# A nanobody against the phosphocarrier protein HPr

The target was HPr from a Planctomycetaceae bacterium, a member of a family of small proteins that relay phosphoryl groups. Its binding site was a largely helical surface where several alanines lie among charged side chains. Every structure and outcome described here was computed, and none was measured.

Target sequence: MTAATQELPQGPGPLTARRRVVFTRASGLHLRPADQLVRRAAAFQADIWLEGPGGRASGKSLLDLMVLAAACGTMLEIEARGPDAEEAVAALAALIGTGFEASEEGGHYAR

Starting nanobody: EVQLVESGGGVVQPGGSLRLSCVASRINYRMKSMAWYRQTPGNQRDWLATIFEGDFTIYADSVKGRFTVSRDNAKNTVYLQMNSLRPEDTALYYCRDKIRGYWGQGTLVTVSS

Predicted structure:
């Protein structure tokens, strides 16, 4: 009879998460922090992307991340789609936002 | 074969606290990145908290400020401290090895008067 439902449209797949974070590492997104990002992202089933002014990169591709070439102060958006998307964005946002001080070894990365 | 074993579940009143433990069955099993989840009947498992190898932690928004994940490497144990418990926290709680993919068997937490 009526299709007059006022429910919101279905979102993009069952689990999607997004979070914006400022890249805070003074020396930029070079090989070492890019490798840290890839290793952190590899622990998640979700597909993961980072987007900045220079484009969009897979969070699981070292080459993509190095091409992204984020500089200190750059706003990045993290997007994840999959069963662990919320955890994935939280993990990457924490790593990026602390300038990679949140390493798995608990070490403190100065600048 | 390695098994993860959760313990510490039980019945607690609203506002109360409970500490869950997760141990591996083998003494030489090195816990690296470990996470806690919970599940209610008819629903998918919800991620709660993760502790990484360097003791860096992250939390789901729904439990941030109330739950704390920690580890004691000497006892090869990961903990979930749950404070200010609410009836909606009633669930089966699981630990998981995020690197190897092993799940524990779960421990039941019931928050009820």
């Amino acid at each position: 009879m009526t299709a007059a439902t006022q429910e919101l449209p279905q979102g993009p797949g069952p689990l999607t998460a997004r979070r914006r974070v400022v890249f805070t590492r003074a020396s930029g997104l070079h090989l070492r922090p890019a490798d840290q990002l890839v290793r952190r992202a590899a622990a998640f089933q979700a597909d993961i992307w980072l987007e900045g002014p220079g484009g969009r990169a897979s969070g699981k591709s070292l080459l993509d991340l190095m091409v992204l070439a984020a500089a200190c102060g750059t706003m990045l958006e993290i997007e994840a789609r999959g069963p662990d998307a919320e955890e994935a964005v939280a993990a990457l946002a924490a790593l990026i936002g602390t300038g990679f001080e949140a390493s798995e070894e608990g070490g403190h990365y100065a600048r | 074969e390695v098994q993860l074993v959760e313990s510490g579940g039980g019945v607690v009143q609203p506002g109360g606290s409970l500490r869950l433990s997760c141990v591996a069955s083998r003494i030489n099993y090195r816990m690296k990145s470990m996470a806690w989840y919970r599940q209610t009947p008819g629903n998918q498992r919800d991620w709660l908290a993760t502790i990484f190898e360097g003791d860096f932690t992250i939390y789901a928004d729904s439990v941030k400020g109330r739950f704390t994940v920690s580890r004691d490497n000497a006892k090869n144990t990961v903990y979930l401290q749950m404070n200010s418990l609410r009836p909606e926290d009633t669930a089966l709680y699981y630990c998981r090895d995020k690197i190897r993919g092993y799940w524990g068997q779960g421990t039941l937490v019931t928050v009820s008067s």

Residues are numbered sequentially along each chain, not by an antibody scheme. At the start, the nanobody's CDR2 residues F52, F56 and I58 covered target R40, A90, A91, A94 and A102. Framework W47 lay against target E86, E87 and A90. Target E87 also formed hydrogen bonds with nanobody Y37, W47 and T50, and a salt bridge with K98 in CDR3.

All mutations were in the nanobody, and each mutant was made from and compared with the incumbent, the best design up to that point.

## CDR2 and the alanine patch

The first mutant combined F to K at position 52, E to K at position 53 and K to N at position 98. F52 had packed against target R40 and A91, E53 had no steady partner, and K98 had paired with target E87. Predicted affinity decreased, and no binding pose could be assigned with confidence. Losing the salt bridge or placing lysines near target R40 could each have contributed.

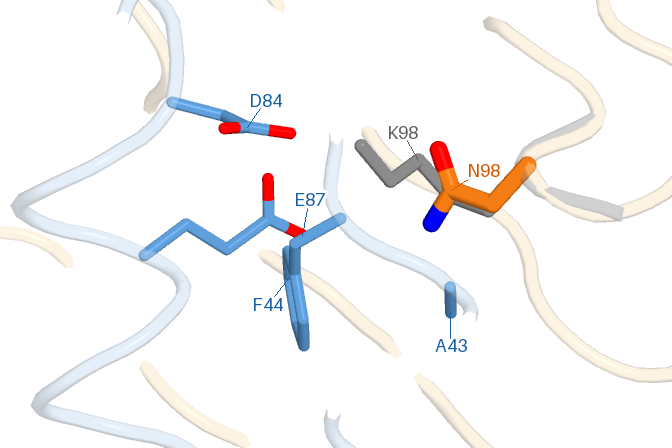
K to N at position 98, overlaid on the incumbent's pose near target F44, D84 and E87, with the old side chain gray, the new one orange and target residues blue. Dashes in these pictures mark polar contacts in a single prediction; some don't hold up in repeat predictions, and the text doesn't count them.

Next came I to L at position 58, where the isoleucine rested on target A90 and A91. The mutation was predicted to be deleterious and left the pose uncertain. Since the two side chains are isomers, shape probably mattered: isoleucine branches at the beta carbon, leucine one carbon farther out.

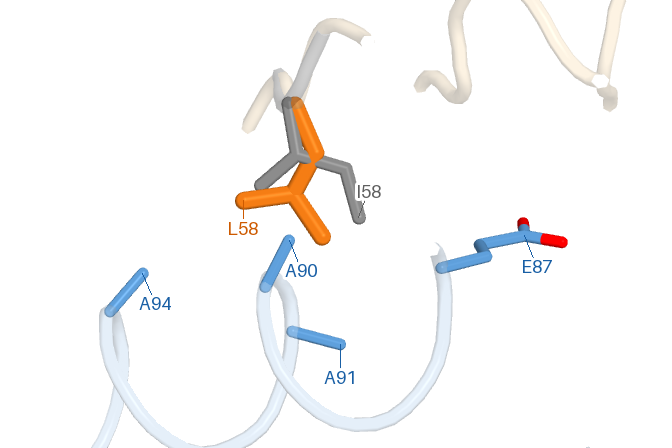
I to L at position 58, overlaid on the incumbent's pose beside target A90 and A91.

Another mutant carried S to W at position 33, F to W at position 56 and I to V at position 58. S33, in CDR1, had no steady contact, F56 lay on target A94 and A102, and I58 on target A90 and A91. Predicted affinity increased greatly, and this became the incumbent.

In a shifted pose, W33 packed against target R40, A43 and F44. W56 covered target T98, E101 and A102 and hydrogen-bonded to the E101 backbone, while V58 kept target A90. Nanobody Y37 added packing on target E87, and T50 lost its hydrogen bond there. The broad tryptophan rings plausibly buried more surface, although no mutation could be credited individually.

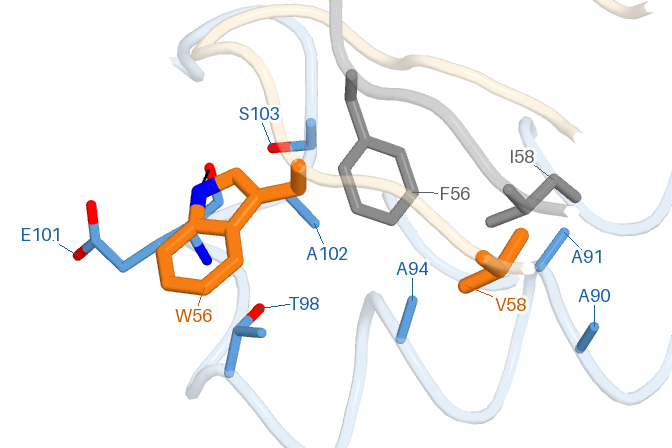
F to W at position 56 and I to V at position 58, with target A90, T98, E101 and A102.

F to S at position 52 was then combined with E to S at position 53 and V to D at position 58. F52 still touched target R40 and A91, E53 grazed target E101 through E104, and V58 sat on target A90. Predicted affinity fell sharply, with no reliable pose. Two nonpolar contact residues had become polar, which probably suited the alanine patch poorly.

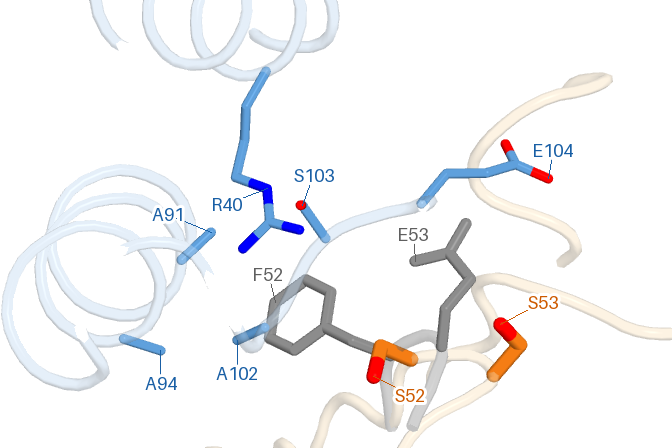
E to S at position 53 and F to S at position 52, overlaid on the incumbent's pose near target R40, A91 and A102.

F to A at position 52 was tested alone, removing the ring that lay against target R40 and A91. This was predicted to be strongly deleterious, and the model found no convincing complex. A methyl group presumably could not fill the space left by the ring.

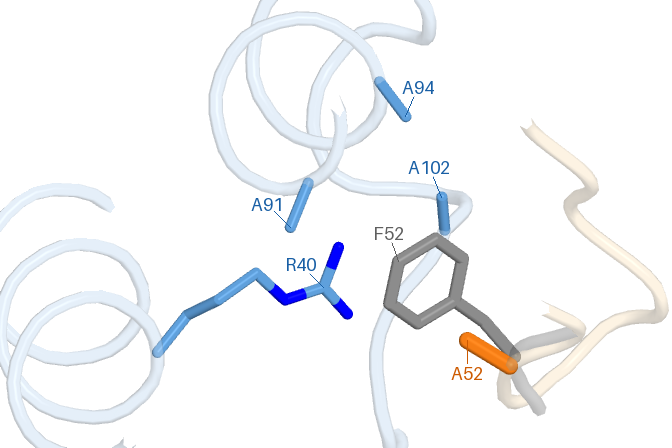
F to A at position 52, overlaid on the incumbent's pose beside target R40 and A91.

The following mutant joined K to S at position 32, A to S at position 35 and F to W at position 52. K32 and A35 only brushed target E104 and E87, respectively, while F52 packed on target R40 and A91. A large decrease in predicted affinity followed, without a dependable pose. Tryptophan may have been too bulky, but the serines could also have contributed.

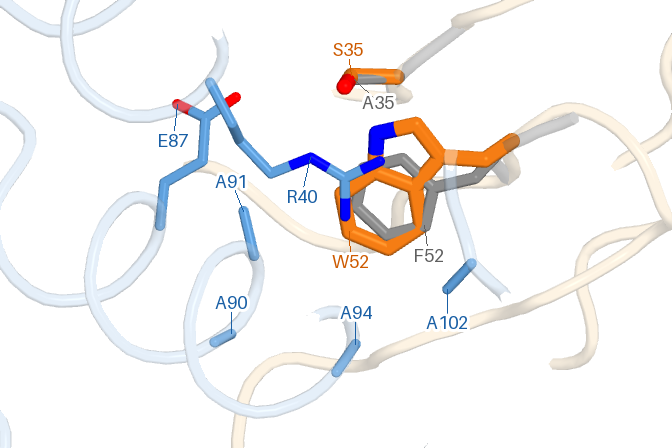
F to W at position 52 and A to S at position 35, overlaid on the incumbent's pose near target R40, E87 and A91.

## CDR3 and its neighbours

F to W at position 52 also appeared with K to R at position 98 and I to E at position 99. Besides the F52 contacts with target R40 and A91, this involved K98, which packed on target F44 and paired with E87, and I99, which skimmed target E104. Predicted affinity decreased steeply.

The pose moved, and W52 kept target R40 but lost A91. R98 formed salt bridges with target D84 and E87 but left F44, and E99 found no steady partner. Nanobody W33 and T50 gained hydrogen bonds to target E87 and W56 reached target A94, while W33 lost target R40 and Y37 lost target E87. The new polar contacts apparently did not repay the disturbed packing.

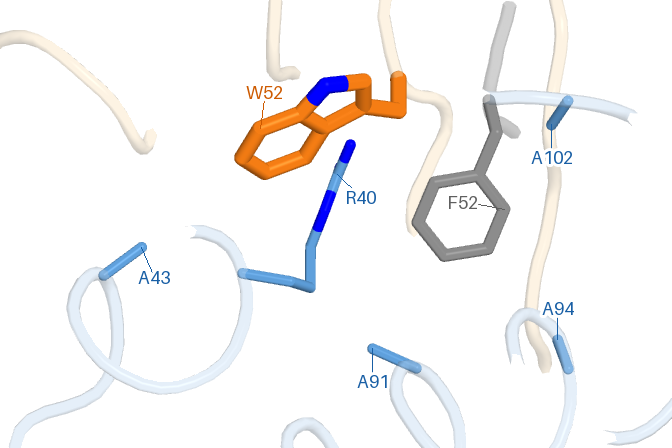
F to W at position 52, with target R40, A91 and A94.

A single mutation, I to M at position 99, replaced the side chain that lightly touched target E104. It was predicted to be beneficial, and the mutant became the incumbent. M99 made no steady contact, but the pose shifted. Nanobody K32 gained a salt bridge with target E105, and E53 gained one with target R40 as well as a backbone hydrogen bond to target A102. F52 no longer packed on target R40, nor W56 on target E101. The benefit seemed indirect, and the contacts did not reveal how methionine caused it.

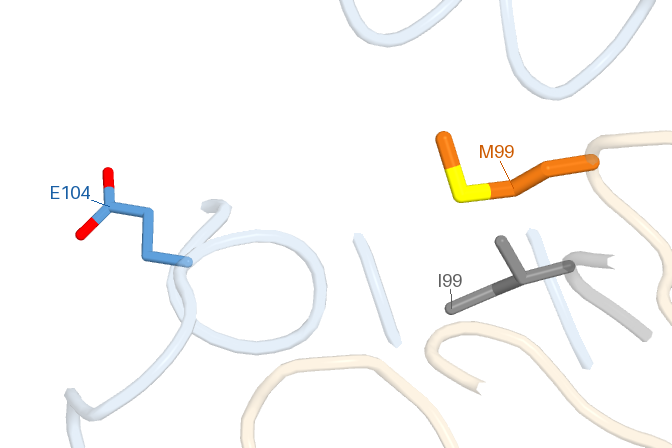
I to M at position 99, with target E104.

The next mutant comprised W to D at position 33, G to L at position 54 and K to F at position 98. W33 had covered target R40, A43 and F44, G54 had a backbone hydrogen bond to target A102, and K98 had contacted target F44 and E87. Predicted affinity dropped greatly, and no pose was trustworthy. Loss of the ring, loss of the salt bridge and crowding at position 54 were all plausible causes.

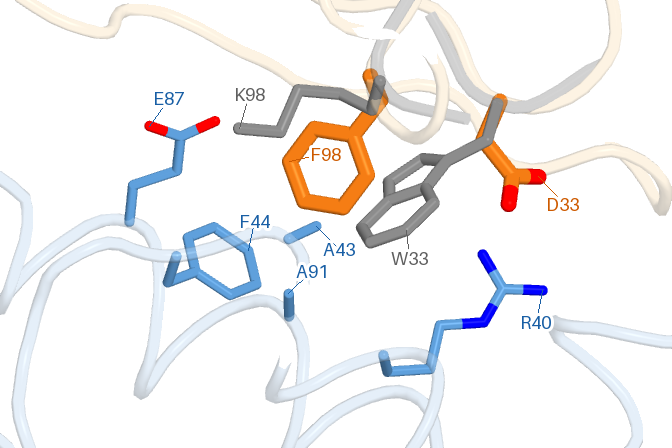
K to F at position 98 and W to D at position 33, overlaid on the incumbent's pose near target R40, F44 and E87.

## The CDR2 turn and the residues around it

K to H at position 32 was tried with F to W at position 52 and G to P at position 54. K32 paired with target E105, F52 now packed on target A91, A94 and A102, and G54 bonded to the target A102 backbone. The combination was predicted to be highly deleterious and gave no clear pose. Proline restricts the backbone and lacks an amide hydrogen, so it may have disrupted the turn, though its effect was not isolated.

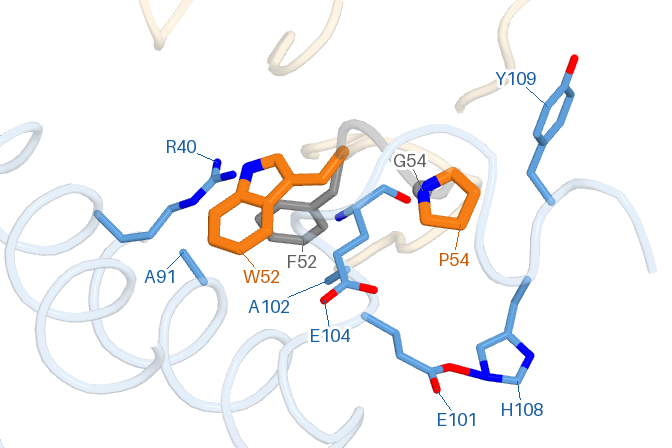
F to W at position 52 and G to P at position 54, overlaid on the incumbent's pose near target A91, A102 and E104.

Another mutant had W to L at position 33, E to D at position 53 and G to R at position 54. W33 lay on target R40, A43 and F44. E53 paired with target R40, packed on S103 and, like G54, bonded to the target A102 backbone. Predicted affinity decreased markedly, leaving the binding mode unresolved. Leucine covers less surface than tryptophan, aspartate has less reach than glutamate, and arginine may have crowded the turn.

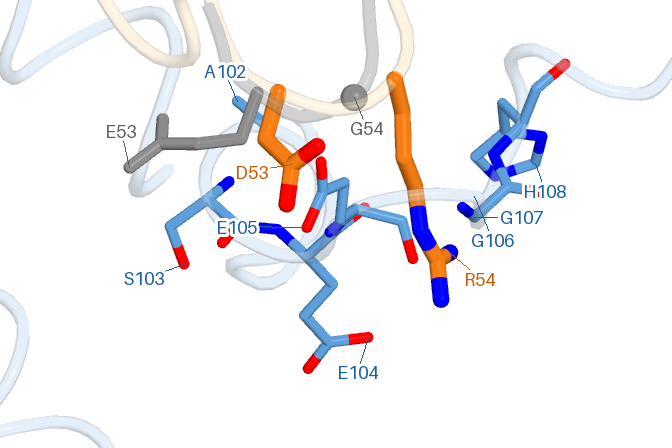
G to R at position 54 and E to D at position 53, overlaid on the incumbent's pose beside target A102 through E105.

T to H at position 50 changed a residue that made only slight contact with target E87. The result was a large decrease in predicted affinity. H50 packed on target F44, E87 and A91 and hydrogen-bonded to the E87 backbone, but the pose shifted. Nanobody F52 regained target R40 and lost A102, and the salt bridges made by K32 and E53 disappeared. The larger side chain probably gained its local contacts at the expense of the wider fit.

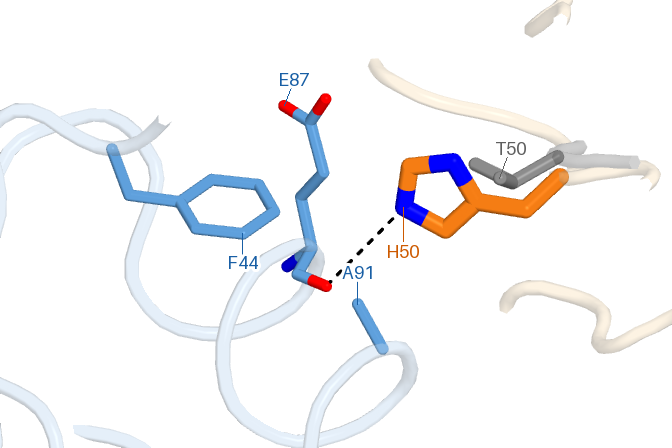
T to H at position 50, with target F44, E87 and A91.

N to G at position 28, M to L at position 31 and D to N at position 55 were introduced together. None of the old residues touched the target steadily. Predicted affinity increased, making this the incumbent. G28 and L31 still had no steady contact, N55 just reached target Y109, and nanobody F52 added packing on target L95. Removing a negative charge near an acidic target loop may have helped, but the contacts did not settle the cause.

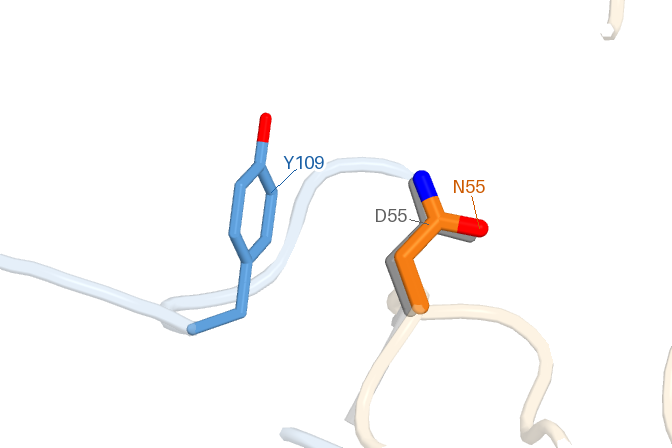
D to N at position 55, with target Y109.

## Contacts along the target's C-terminal region

F to H at position 52, G to R at position 54 and W to R at position 56 formed the next mutant. F52 covered target A91, A94, L95 and A102, and G54 bonded to the backbone of target A102 and E104. W56 packed on target T98, A102, H108 and Y109. These mutations were predicted to be strongly deleterious, and no credible pose emerged. More polar side chains probably replaced the aromatic packing poorly, despite the acidic residues nearby.

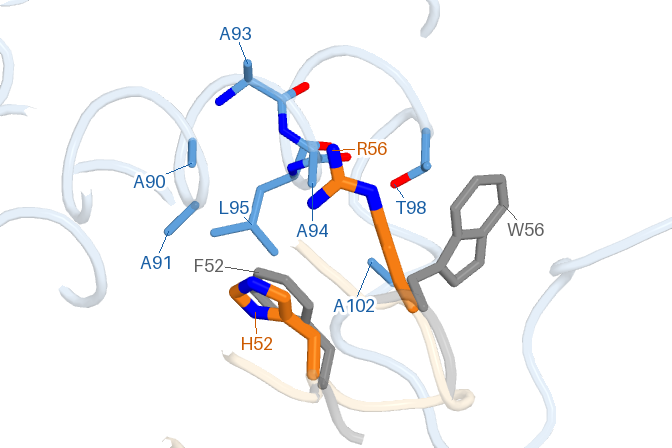
F to H at position 52 and W to R at position 56, overlaid on the incumbent's pose near target A91, L95, T98 and A102.

F to Y at position 52 was combined with E to G at position 53 and K to F at position 98. F52 occupied the same nonpolar patch, E53 paired with target R40 and packed on S103 and E105, and K98 contacted target F44 and E87. Predicted affinity fell substantially, and the pose was undetermined. With the salt-bridging side chains removed as well, the loss could not be assigned to the tyrosine hydroxyl.

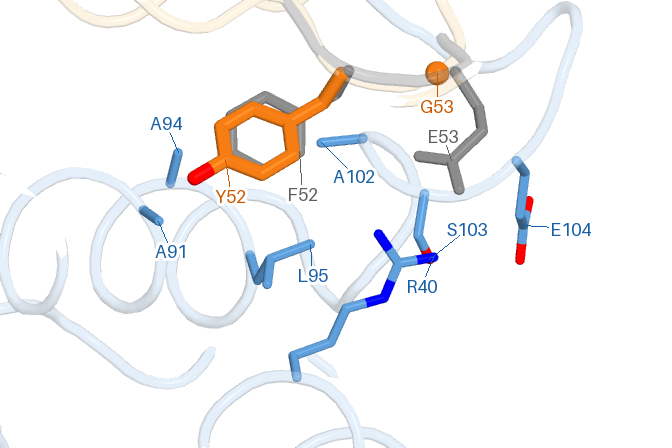
F to Y at position 52 and E to G at position 53, overlaid on the incumbent's pose near target R40, L95 and S103.

W to S at position 33, W to F at position 56 and M to I at position 99 restored the starting residues at these sites. W33 had packed on target R40, A43 and F44, and W56 on target T98, A102, H108 and Y109, while M99 had no steady partner. Predicted affinity decreased greatly, with no well-defined pose. This supported the value of the earlier mutations as a group without separating their effects.

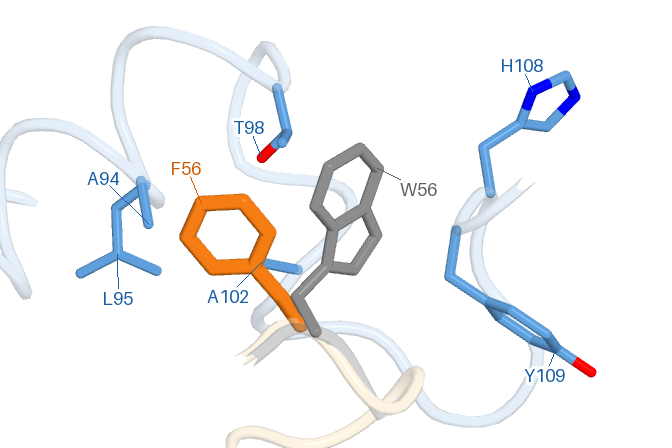
W to F at position 56, overlaid on the incumbent's pose near target T98, A102, H108 and Y109.

G to K at position 54 added a side chain where glycine had bonded to the backbone of target A102 and E104. It was predicted to be severely deleterious. K54 packed along target E101 through E104 and kept the A102 bond, but lost the one to E104. Nanobody K32 and E53 exchanged their contacts with target E105 for E104, and F52 lost target L95. The close backbone pairing probably depended on glycine's small size or flexibility, consistent with the losses in mutants carrying leucine, proline or arginine here.

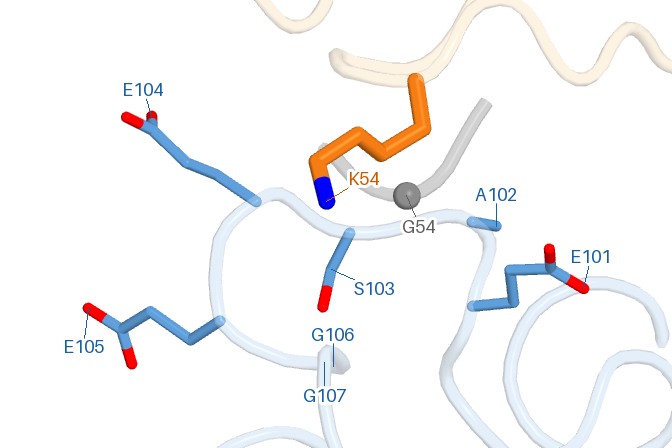
G to K at position 54, with target E101 through E105.

## What the target asks of a binder

The best design overall was the incumbent carrying G28, L31, W33, N55, W56, V58 and M99. Its predicted affinity was far above that of the starting nanobody, and its interface was modelled with confidence.

Final nanobody: EVQLVESGGGVVQPGGSLRLSCVASRIGYRLKWMAWYRQTPGNQRDWLATIFEGNWTVYADSVKGRFTVSRDNAKNTVYLQMNSLRPEDTALYYCRDKMRGYWGQGTLVTVSS

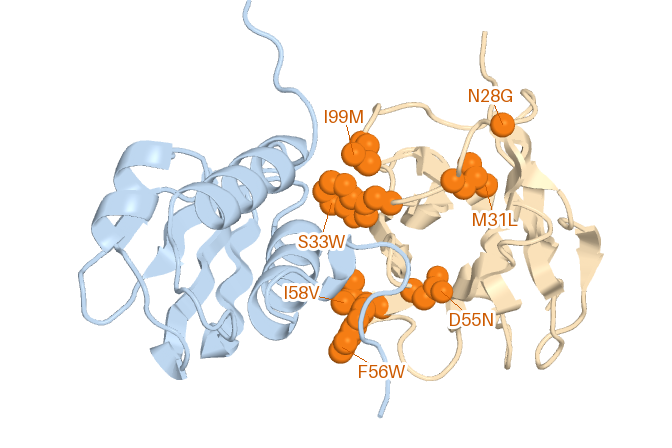
The final complex, with the target pale blue, the nanobody pale orange and side chains that differ from the start as orange spheres.

The predictions favored an aromatic core. Nanobody F52 fitted target A91, A94, L95 and A102, and every mutant that replaced it fared worse, although only alanine was tested alone. W33 covered target R40, A43 and F44, and W56 covered target T98, A102, H108 and Y109. These tryptophans arrived together with V58, whose compact, beta-branched side chain rested on target A90 beside framework W47.

Around that core, the favored design matched charges: nanobody K32 with target E105, E53 with target R40, and K98 with target E87, which also hydrogen-bonded to nanobody Y37. Glycine at position 54 allowed backbone pairing with the target, and methionine at position 99 helped without a steady contact of its own.

The predictions argued against removing the ring at position 52, using leucine at position 58, or adding bulk at positions 50 and 54. Mutants that shrank the tryptophans or removed the paired charges also fared poorly, though always with other mutations present. Extra local contacts were not favored when they came at the cost of the surrounding packing, backbone bonds and salt bridges.